The target was a DUF86 domain-containing protein from Hyphomicrobiales.

Target sequence: MLDIRGEIAGIRDLTKDVAFETFAGSWAMTRAVQHALLIIAEAAKHVPPDLKALEPSVPWRQIYGLGNMLRHEYRRIDPVVVWSVVTDHLASLDAAAAAIHDRVPDE

Starting binder: GIPRLRRAIRYIQRLLRLRQHLLRMKIAGIKAFIREFPQYVRDRGNKVPREGHELAEDFLKFYIRQAKFTKRFIRYTKREIRQRKRELRALL

Predicted starting complex, target first:
């Protein structure tokens, strides 16, 4: 779970006070955020099923789908989709990762 | 007990393999960024402004920092495995 939280914190640092138009117009920023999301998706894929069950509100299947899209369509992904993940979903995923970590402190 | 400790060791070993895999992905991302940025500049007829080059350098430094965190996590995971194995040996 620490690996997921570390990437989320990195994305938040990169996108702090950034408007969507600035994000979408920056080759470097879109590449960095997309790669961090790919890392998050890969780490989430390896969370044990019994730990995922502790946070059923997390859209685990949608996270896996994002990971597949990023691996196969990296250069064609709509910046709107990437941005919506950043703005709408990372906070809840970070909270879920923290809750799971508190129950399994061996990380 | 011994069965619980064995399960914990196996879990932490899987975590180590995952972190090594994530590090390889992060290094691949750094290499891809370094390879692709010059092509991006050439596609713009070498007219990317200085601010665009400086921004790309800042994001590359960020990528490298994130890979260093994963390297640090790998070292801590290896230390944890050694400690748990010592505890297991003391029970056997």
């Amino acid at each position: 779970m620490l690996d997921i939280r570390g990437e989320i914190a990195g994305i938040r640092d990169l996108t702090k006070d950034v408007a969507f138009e600035t994000f979408a117009g920056s080759w470097a920023m879109t590449r960095a955020v997309q790669h961090a999301l790919l890392i998050i998706a890969e780490a989430a894929k390896h969370v044990p099923p019994d730990l995922k069950a502790l946070e059923p509100s997390v859209p685990w299947r949608q996270i896996y789908g994002l990971g597949n899209m990023l691996r196969h369509e990296y250069r064609r992904i709509d910046p709107v989709v990437v941005w919506s993940v950043v703005t709408d979903h990372l906070a809840s995923l970070d909270a879920a990762a923290a809750a799971i970590h508190d129950r399994v402190p061996d990380e | 007990g011994i069965p619980r400790l064995r399960r914990a060791i196996r879990y932490i070993q899987r975590l180590l393999r995952l972190r090594q895999h994530l590090l390889r992905m992060k290094i691949a991302g750094i290499k891809a960024f370094i390879r692709e940025f010059p092509q991006y500049v050439r596609d713009r007829g070498n007219k990317v402004p200085r601010e665009g080059h400086e921004l790309a350098e800042d994001f590359l430094k960020f990528y490298i920092r994130q890979a260093k965190f994963t390297k640090r996590f790998i070292r801590y995971t290896k230390r944890e495995i050694r400690q748990r194995k010592r505890e297991l040996r003391a029970l056997l």

The structures and the effects on binding described here were all computed by prediction, and none was measured.

## Mutant 1: Gly52 and Phe73

With glutamine in place of Gly52 and leucine in place of Phe73, both on the binder's second helix, this mutant outperformed the starting design in silico. Glycine had made no lasting contact, whereas glutamine brushed the target's Gly25, Ser26 and Trp27. Leucine settled against the target's Leu2 and Asp3, which phenylalanine had only grazed. Either substitution could have supplied the gain. The mutant became the template, the best design so far and the base for further substitutions.

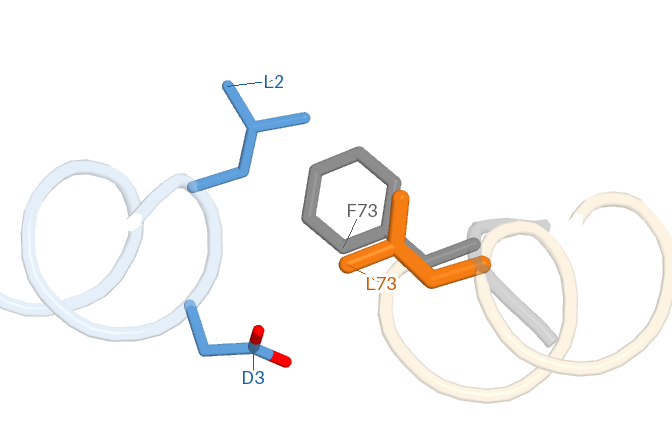
Leucine (orange) in place of Phe73 (gray), with the target's Leu2 and Asp3 in blue. Dashes in these pictures mark polar contacts in a single prediction; the discussion ignores those that don't recur across predictions.

## Mutant 2: Leu15 and Lys26

Methionine in place of Leu15 and glutamate in place of Lys26, on the first helix, gave a mutant predicted to bind far worse than the template. Lysine had formed a salt bridge with the target's Glu7 and rested on its Ile39. Glutamate lost both and set a negative charge beside Glu7, while position 15 stayed marginal. Repulsion was the likely cause, although the substitutions were not separated. Neither was kept.

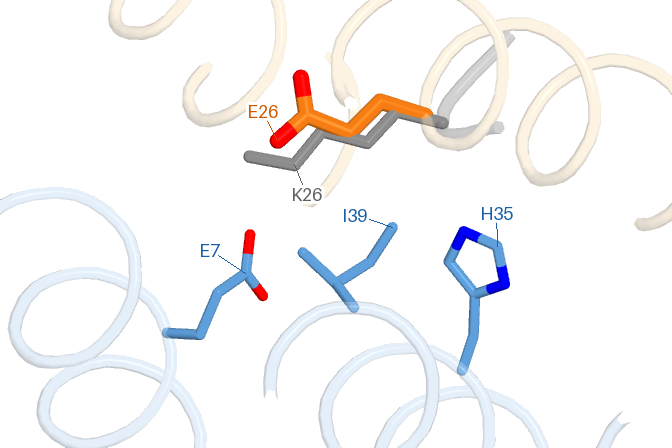
Glutamate in place of Lys26, with the target's Glu7, His35 and Ile39.

## Mutant 3: Leu22 and Phe33

The first helix received phenylalanine in place of Leu22 and glutamine in place of Phe33, and the mutant underperformed in silico by a wide margin. Phe22 retained the contacts with the target's Asp3 and Glu42 and reached its Ala43. Gln33 stayed against the target's Trp27 but lost its Ala28. A polar amide may have suited that nonpolar patch poorly, or the ring at 22 may have been too bulky. The template was unchanged.

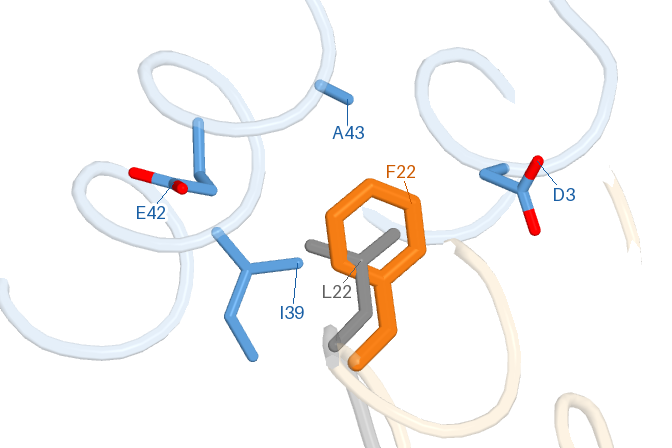
Phenylalanine in place of Leu22, with the target's Asp3, Ile39, Glu42 and Ala43.

## Mutant 4: Phe59

Valine in place of Phe59, on the second helix, produced a mutant predicted to bind far better, and it became the template. Valine gave up the target's Leu14 but still covered its Ala28, Met29 and Ala32. The binder's Leu55 and Phe62 gained contact with the target's Met29 and Ala36 respectively, and the backbone of the binder's Met25 hydrogen-bonded to the target's His35. The smaller side chain probably let the binder seat more snugly, outweighing hydrogen bonds lost by its Glu36 and Tyr63.

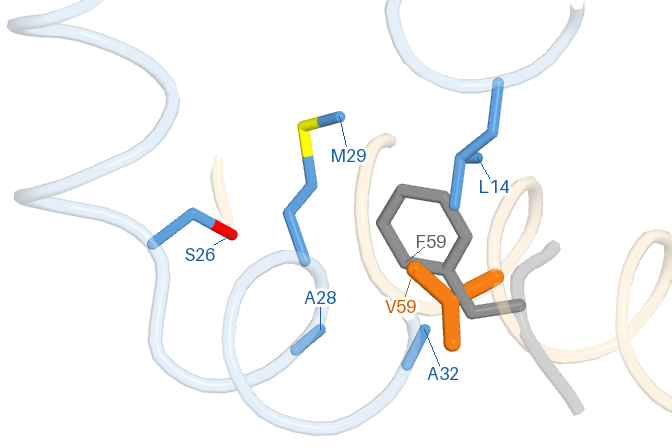
Valine in place of Phe59, with the target's Leu14, Ala28, Met29 and Ala32.

## Mutant 5: Arg65

Histidine in place of Arg65, on the second helix, left predicted binding about the same and was not kept. Arginine had formed a salt bridge with the target's Asp13, while histidine found no consistent partner. That bridge apparently contributed little.

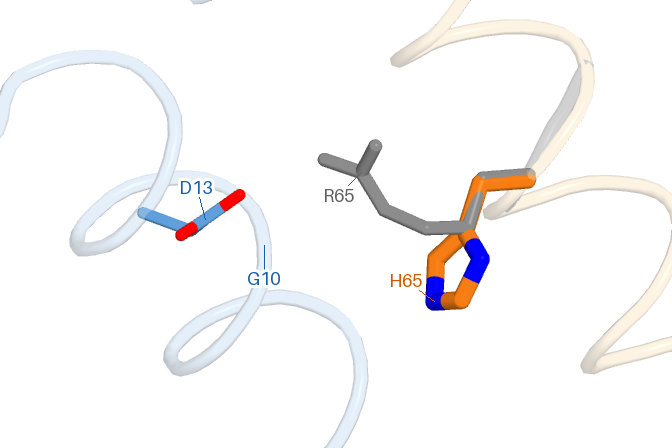
Histidine in place of Arg65, with the target's Gly10 and Asp13.

## Mutant 6: Tyr11 and Arg65

Carrying arginine in place of Tyr11 on the first helix and lysine in place of Arg65 on the second, this mutant roughly matched the template in silico. Lysine preserved the positive charge and the bridge to the target's Asp13. Tyrosine had only skimmed the target's Pro48 and Glu107, so little was lost when arginine failed to engage them. The template stood.

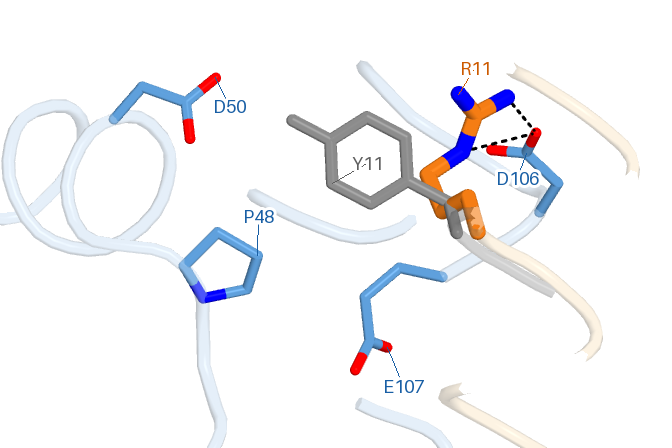
Arginine in place of Tyr11, with the target's Pro48, Asp50, Asp106 and Glu107.

## Mutant 7: Gln52 and Asp58

With leucine in place of Gln52 and phenylalanine in place of Asp58, both on the second helix, the binder was predicted to bind worse. Leucine lost glutamine's light contacts around the target's Ser26, while phenylalanine lay against the target's Leu14, which aspartate had scarcely reached. The binder's Val59 and Phe62 also came away from the target's Ala32 and Ala36 respectively, suggesting that one or both substitutions unsettled the neighboring packing. Both were dropped.

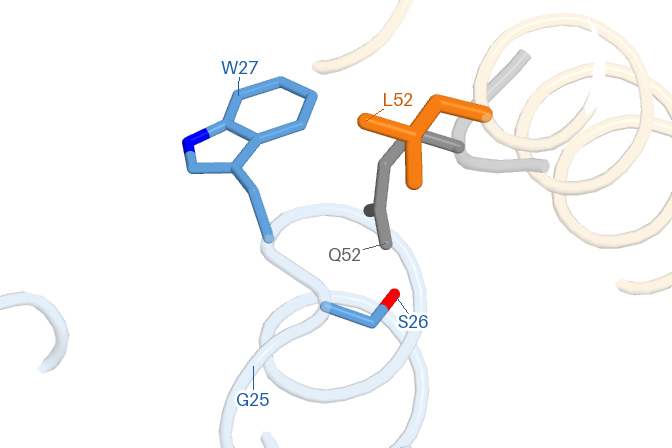
Leucine in place of Gln52, with the target's Gly25, Ser26 and Trp27.

## Mutant 8: Tyr63

Phenylalanine in place of Tyr63, on the second helix, made no clear difference in silico, and tyrosine stayed. Both rings rested on the target's Ala32 and His35. Tyrosine's hydrogen bonds to the target's backbone had already disappeared in mutant 4, which may explain why its hydroxyl was dispensable.

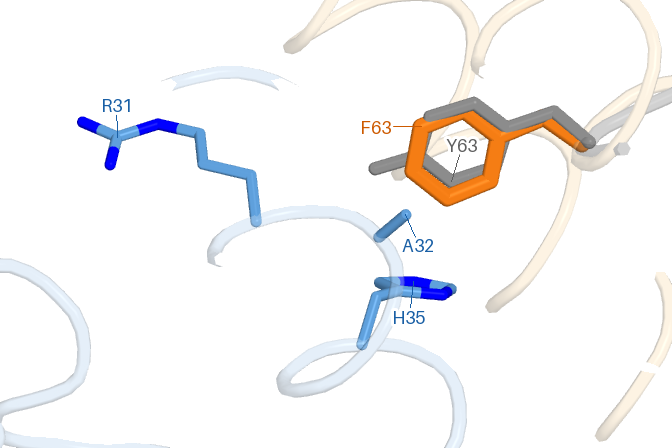
Phenylalanine in place of Tyr63, with the target's Arg31, Ala32 and His35.

## Mutant 9: Gln66

The mutant with isoleucine in place of Gln66, on the second helix, underperformed the template in silico and was set aside. Glutamine had hydrogen-bonded to the target's Glu7 and to the backbone of its Gly6. Isoleucine's side chain could form neither bond and only grazed Glu7, and the binder's Phe62 lost contact with the target's Ala36. This spot appeared to need a polar partner.

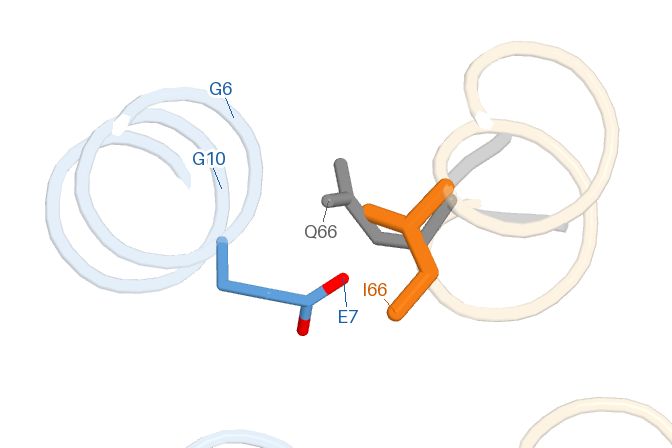
Isoleucine in place of Gln66, with the target's Gly6, Glu7 and Gly10.

## Mutant 10: Arg84

With proline in place of Arg84, late in the second helix, the binder was predicted to bind about as well as before. The salt bridge to the target's Asp106 vanished and nothing replaced it. Proline usually disrupts helices, so it was perhaps tolerated because it lay far from the main packing surface. The template retained arginine.

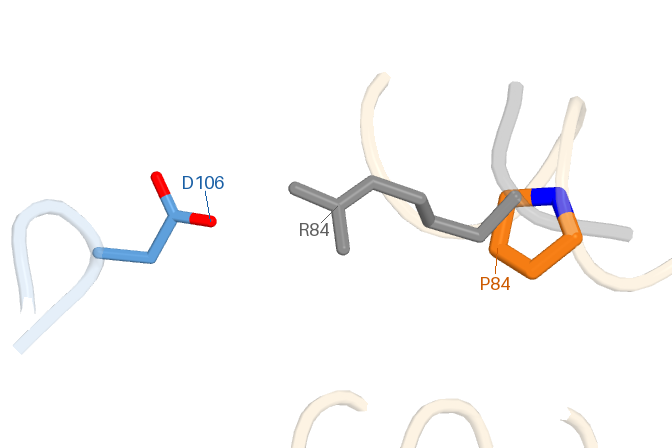
Proline in place of Arg84, with the target's Asp106.

## Mutant 11: Asp58 and Glu80

Lysine in place of Asp58 and lysine in place of Glu80, on the second helix, together outperformed the template in silico. Where aspartate had hardly met the target's Leu14, Lys58 lay along it and hydrogen-bonded to its backbone. Lys80 only brushed the target's Asp106, but its arrival removed a negative charge from beside that residue. The binder's Tyr11, Ile12 and Leu15 also gained contacts with the target's C-terminal tail. The new bond and the relief of repulsion were both plausible causes, and this mutant became the template.

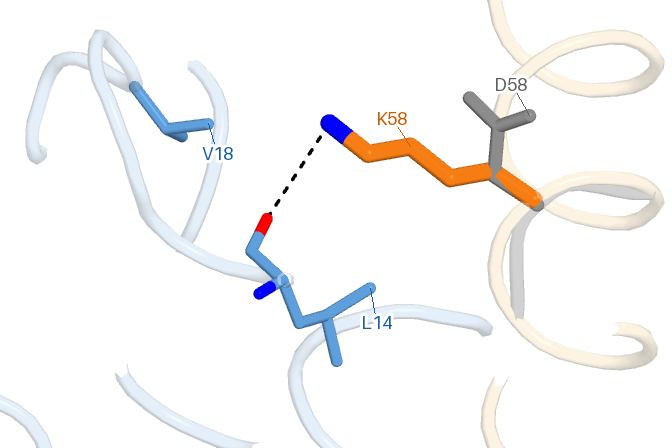
Lysine in place of Asp58, with the target's Leu14 and Val18.

## Mutant 12: Leu18

Serine in place of Leu18, on the first helix, was about neutral in silico and was not adopted. Leucine had leaned on the target's Ala43 and His46. Serine stayed against His46 and hydrogen-bonded to it, while the binder's Leu22 took over the Ala43 contact, possibly compensating for the lost bulk.

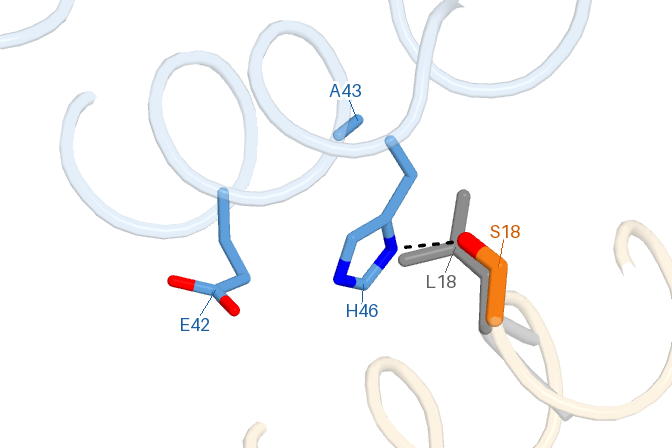
Serine in place of Leu18, with the target's Glu42, Ala43 and His46.

## Mutant 13: Ile12 and Phe69

This mutant combined leucine in place of Ile12 on the first helix with arginine in place of Phe69 on the second, and predicted binding hardly moved. Leucine sat more loosely against the target's Asp106. Arginine remained on the target's Gly6 and traded packing against its Leu2 for a hydrogen bond to that residue's backbone. These changes either mattered little or cancelled out, and neither substitution was kept.

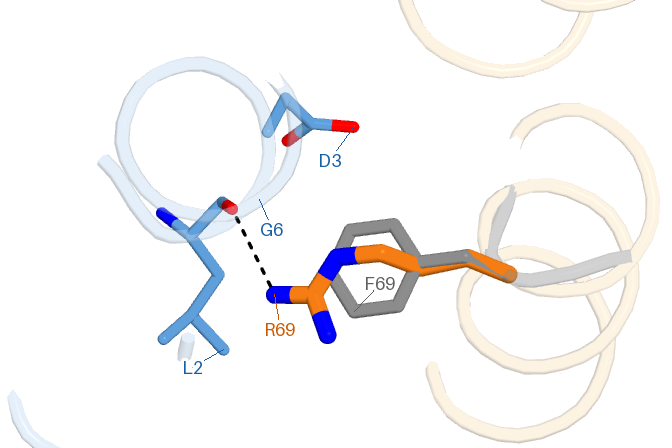
Arginine in place of Phe69, with the target's Leu2, Asp3 and Gly6.

## Mutant 14: Lys26

Glutamine in place of Lys26, on the first helix, performed on a par with the template in silico. It preserved the contact with the target's Ile39 and replaced the salt bridge to its Glu7 with a hydrogen bond. Together with mutant 2, this suggested that a neutral donor sufficed here, whereas an acid was probably harmful. Lysine remained in the template.

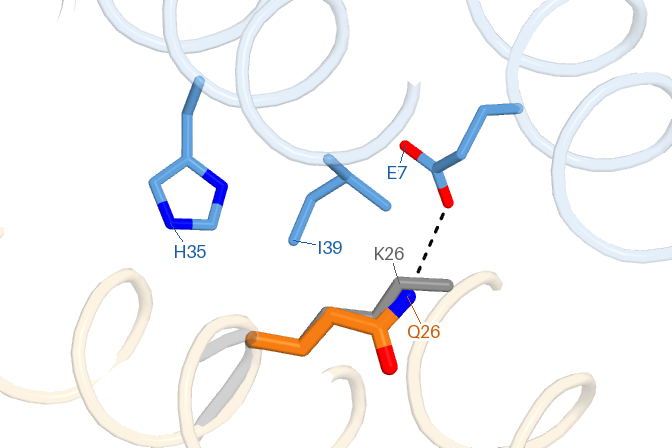
Glutamine in place of Lys26, with the target's Glu7, His35 and Ile39.

## Mutant 15: Tyr63 and Lys80

The second helix took leucine in place of Tyr63 and arginine in place of Lys80, with no appreciable change in predicted binding. Leucine lost the ring's contacts with the target's Ala32 and His35, while arginine turned a faint contact with the target's Asp106 into a salt bridge. A gain may have masked a loss, so the ring was not shown to be expendable. Neither substitution was carried forward.

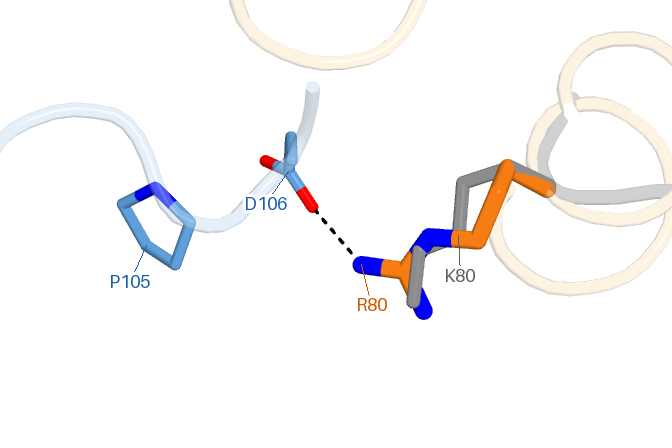
Arginine in place of Lys80, with the target's Pro105 and Asp106.

## Mutant 16: His21

With lysine in place of His21, on the first helix, the mutant was level with the template in silico, and histidine was retained. Both side chains lay against the target's Glu42, histidine making a hydrogen bond and lysine a salt bridge. Either kind of polar pairing seemed adequate.

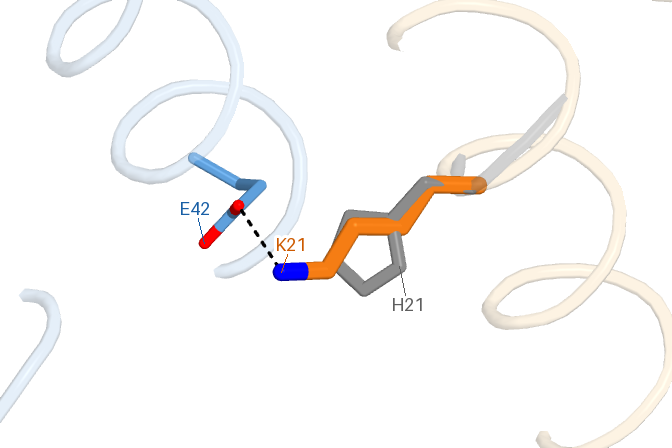
Lysine in place of His21, with the target's Glu42.

## Mutant 17: Ala8

Leucine in place of Ala8, early in the first helix, had little effect on predicted binding and was not kept. Alanine had just reached the target's Asp106, and leucine made no persistent contact. The binder's Ile12 also slipped off Asp106, suggesting that this edge of the interface was forgiving.

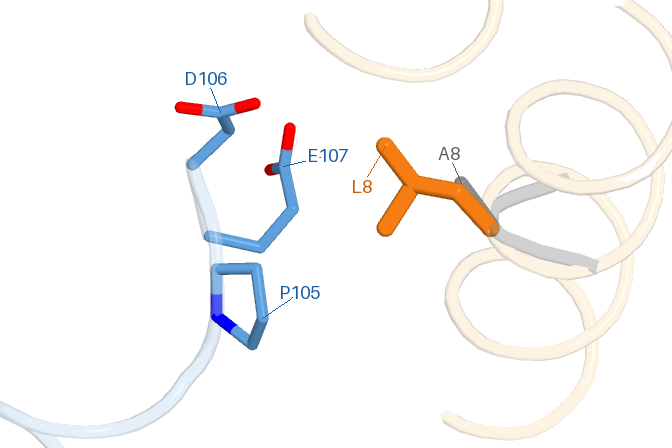
Leucine in place of Ala8, with the target's Pro105, Asp106 and Glu107.

## Mutant 18: Phe69

The mutant with isoleucine in place of Phe69, on the second helix, was predicted to bind about as well as the template. Isoleucine lost the ring's contacts with the target's Leu2 and Gly6, which, in keeping with mutant 13, implied that the ring added little. The template was unchanged.

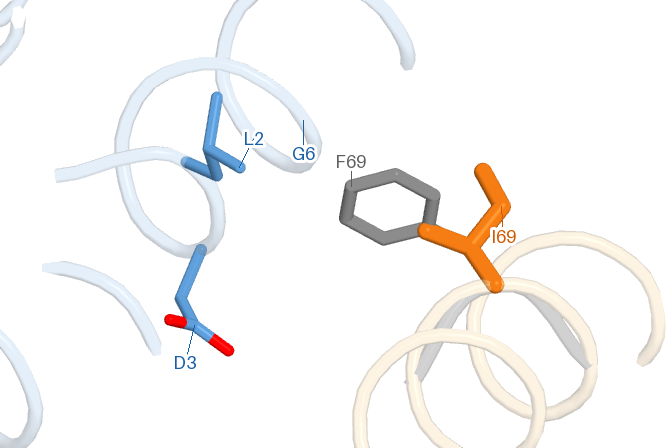
Isoleucine in place of Phe69, with the target's Leu2, Asp3 and Gly6.

## The resulting binder

Mutant 11 was the best design overall, with a confidently modelled interface, and it was predicted to bind far better than the start. It differed from the start in carrying Gln52, Lys58, Val59, Leu73 and Lys80.

Final binder: GIPRLRRAIRYIQRLLRLRQHLLRMKIAGIKAFIREFPQYVRDRGNKVPREQHELAEKVLKFYIRQAKFTKRLIRYTKRKIRQRKRELRALL

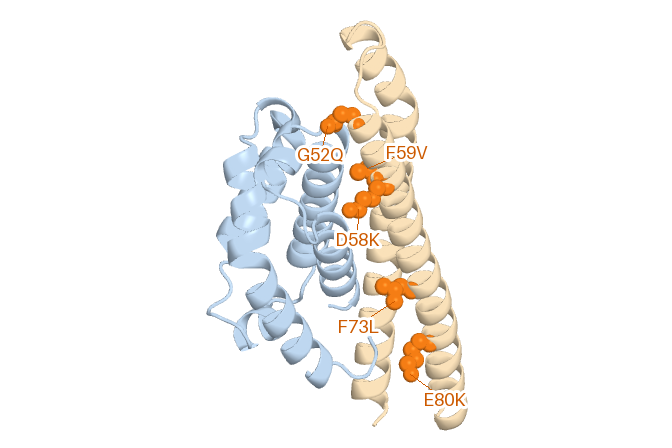
The final complex, with the target pale blue, the binder pale orange and the side chains that differ from the start as orange spheres.

## What the predictions favored

The clearest preferences were for compact, nonpolar valine at binder position 59, against the target's Ala28, Met29 and Ala32, and for hydrogen-bonding glutamine at 66, facing its Gly6 and Glu7. Binder positions 21 and 26 accepted neutral or positive donors toward the target's Glu42 and Glu7 respectively.

Evidence from paired substitutions was less certain, but favored leucine at binder positions 22 and 73, phenylalanine at 33, glutamine at 52, lysine at 58 and a basic residue at 80. The binder's Arg19, Met25, Glu36, Phe37, Tyr40, Leu55 and Phe62 also lined the interface but were never varied, while positions 8, 11, 12, 18, 65, 69 and 84 tolerated the substitutions tried.

The predictions argued against a bulky ring at 59 and a nonpolar side chain at 66. More tentatively, they disfavored acidic residues at 26 or 80, where the binder faced the target's own negative charges.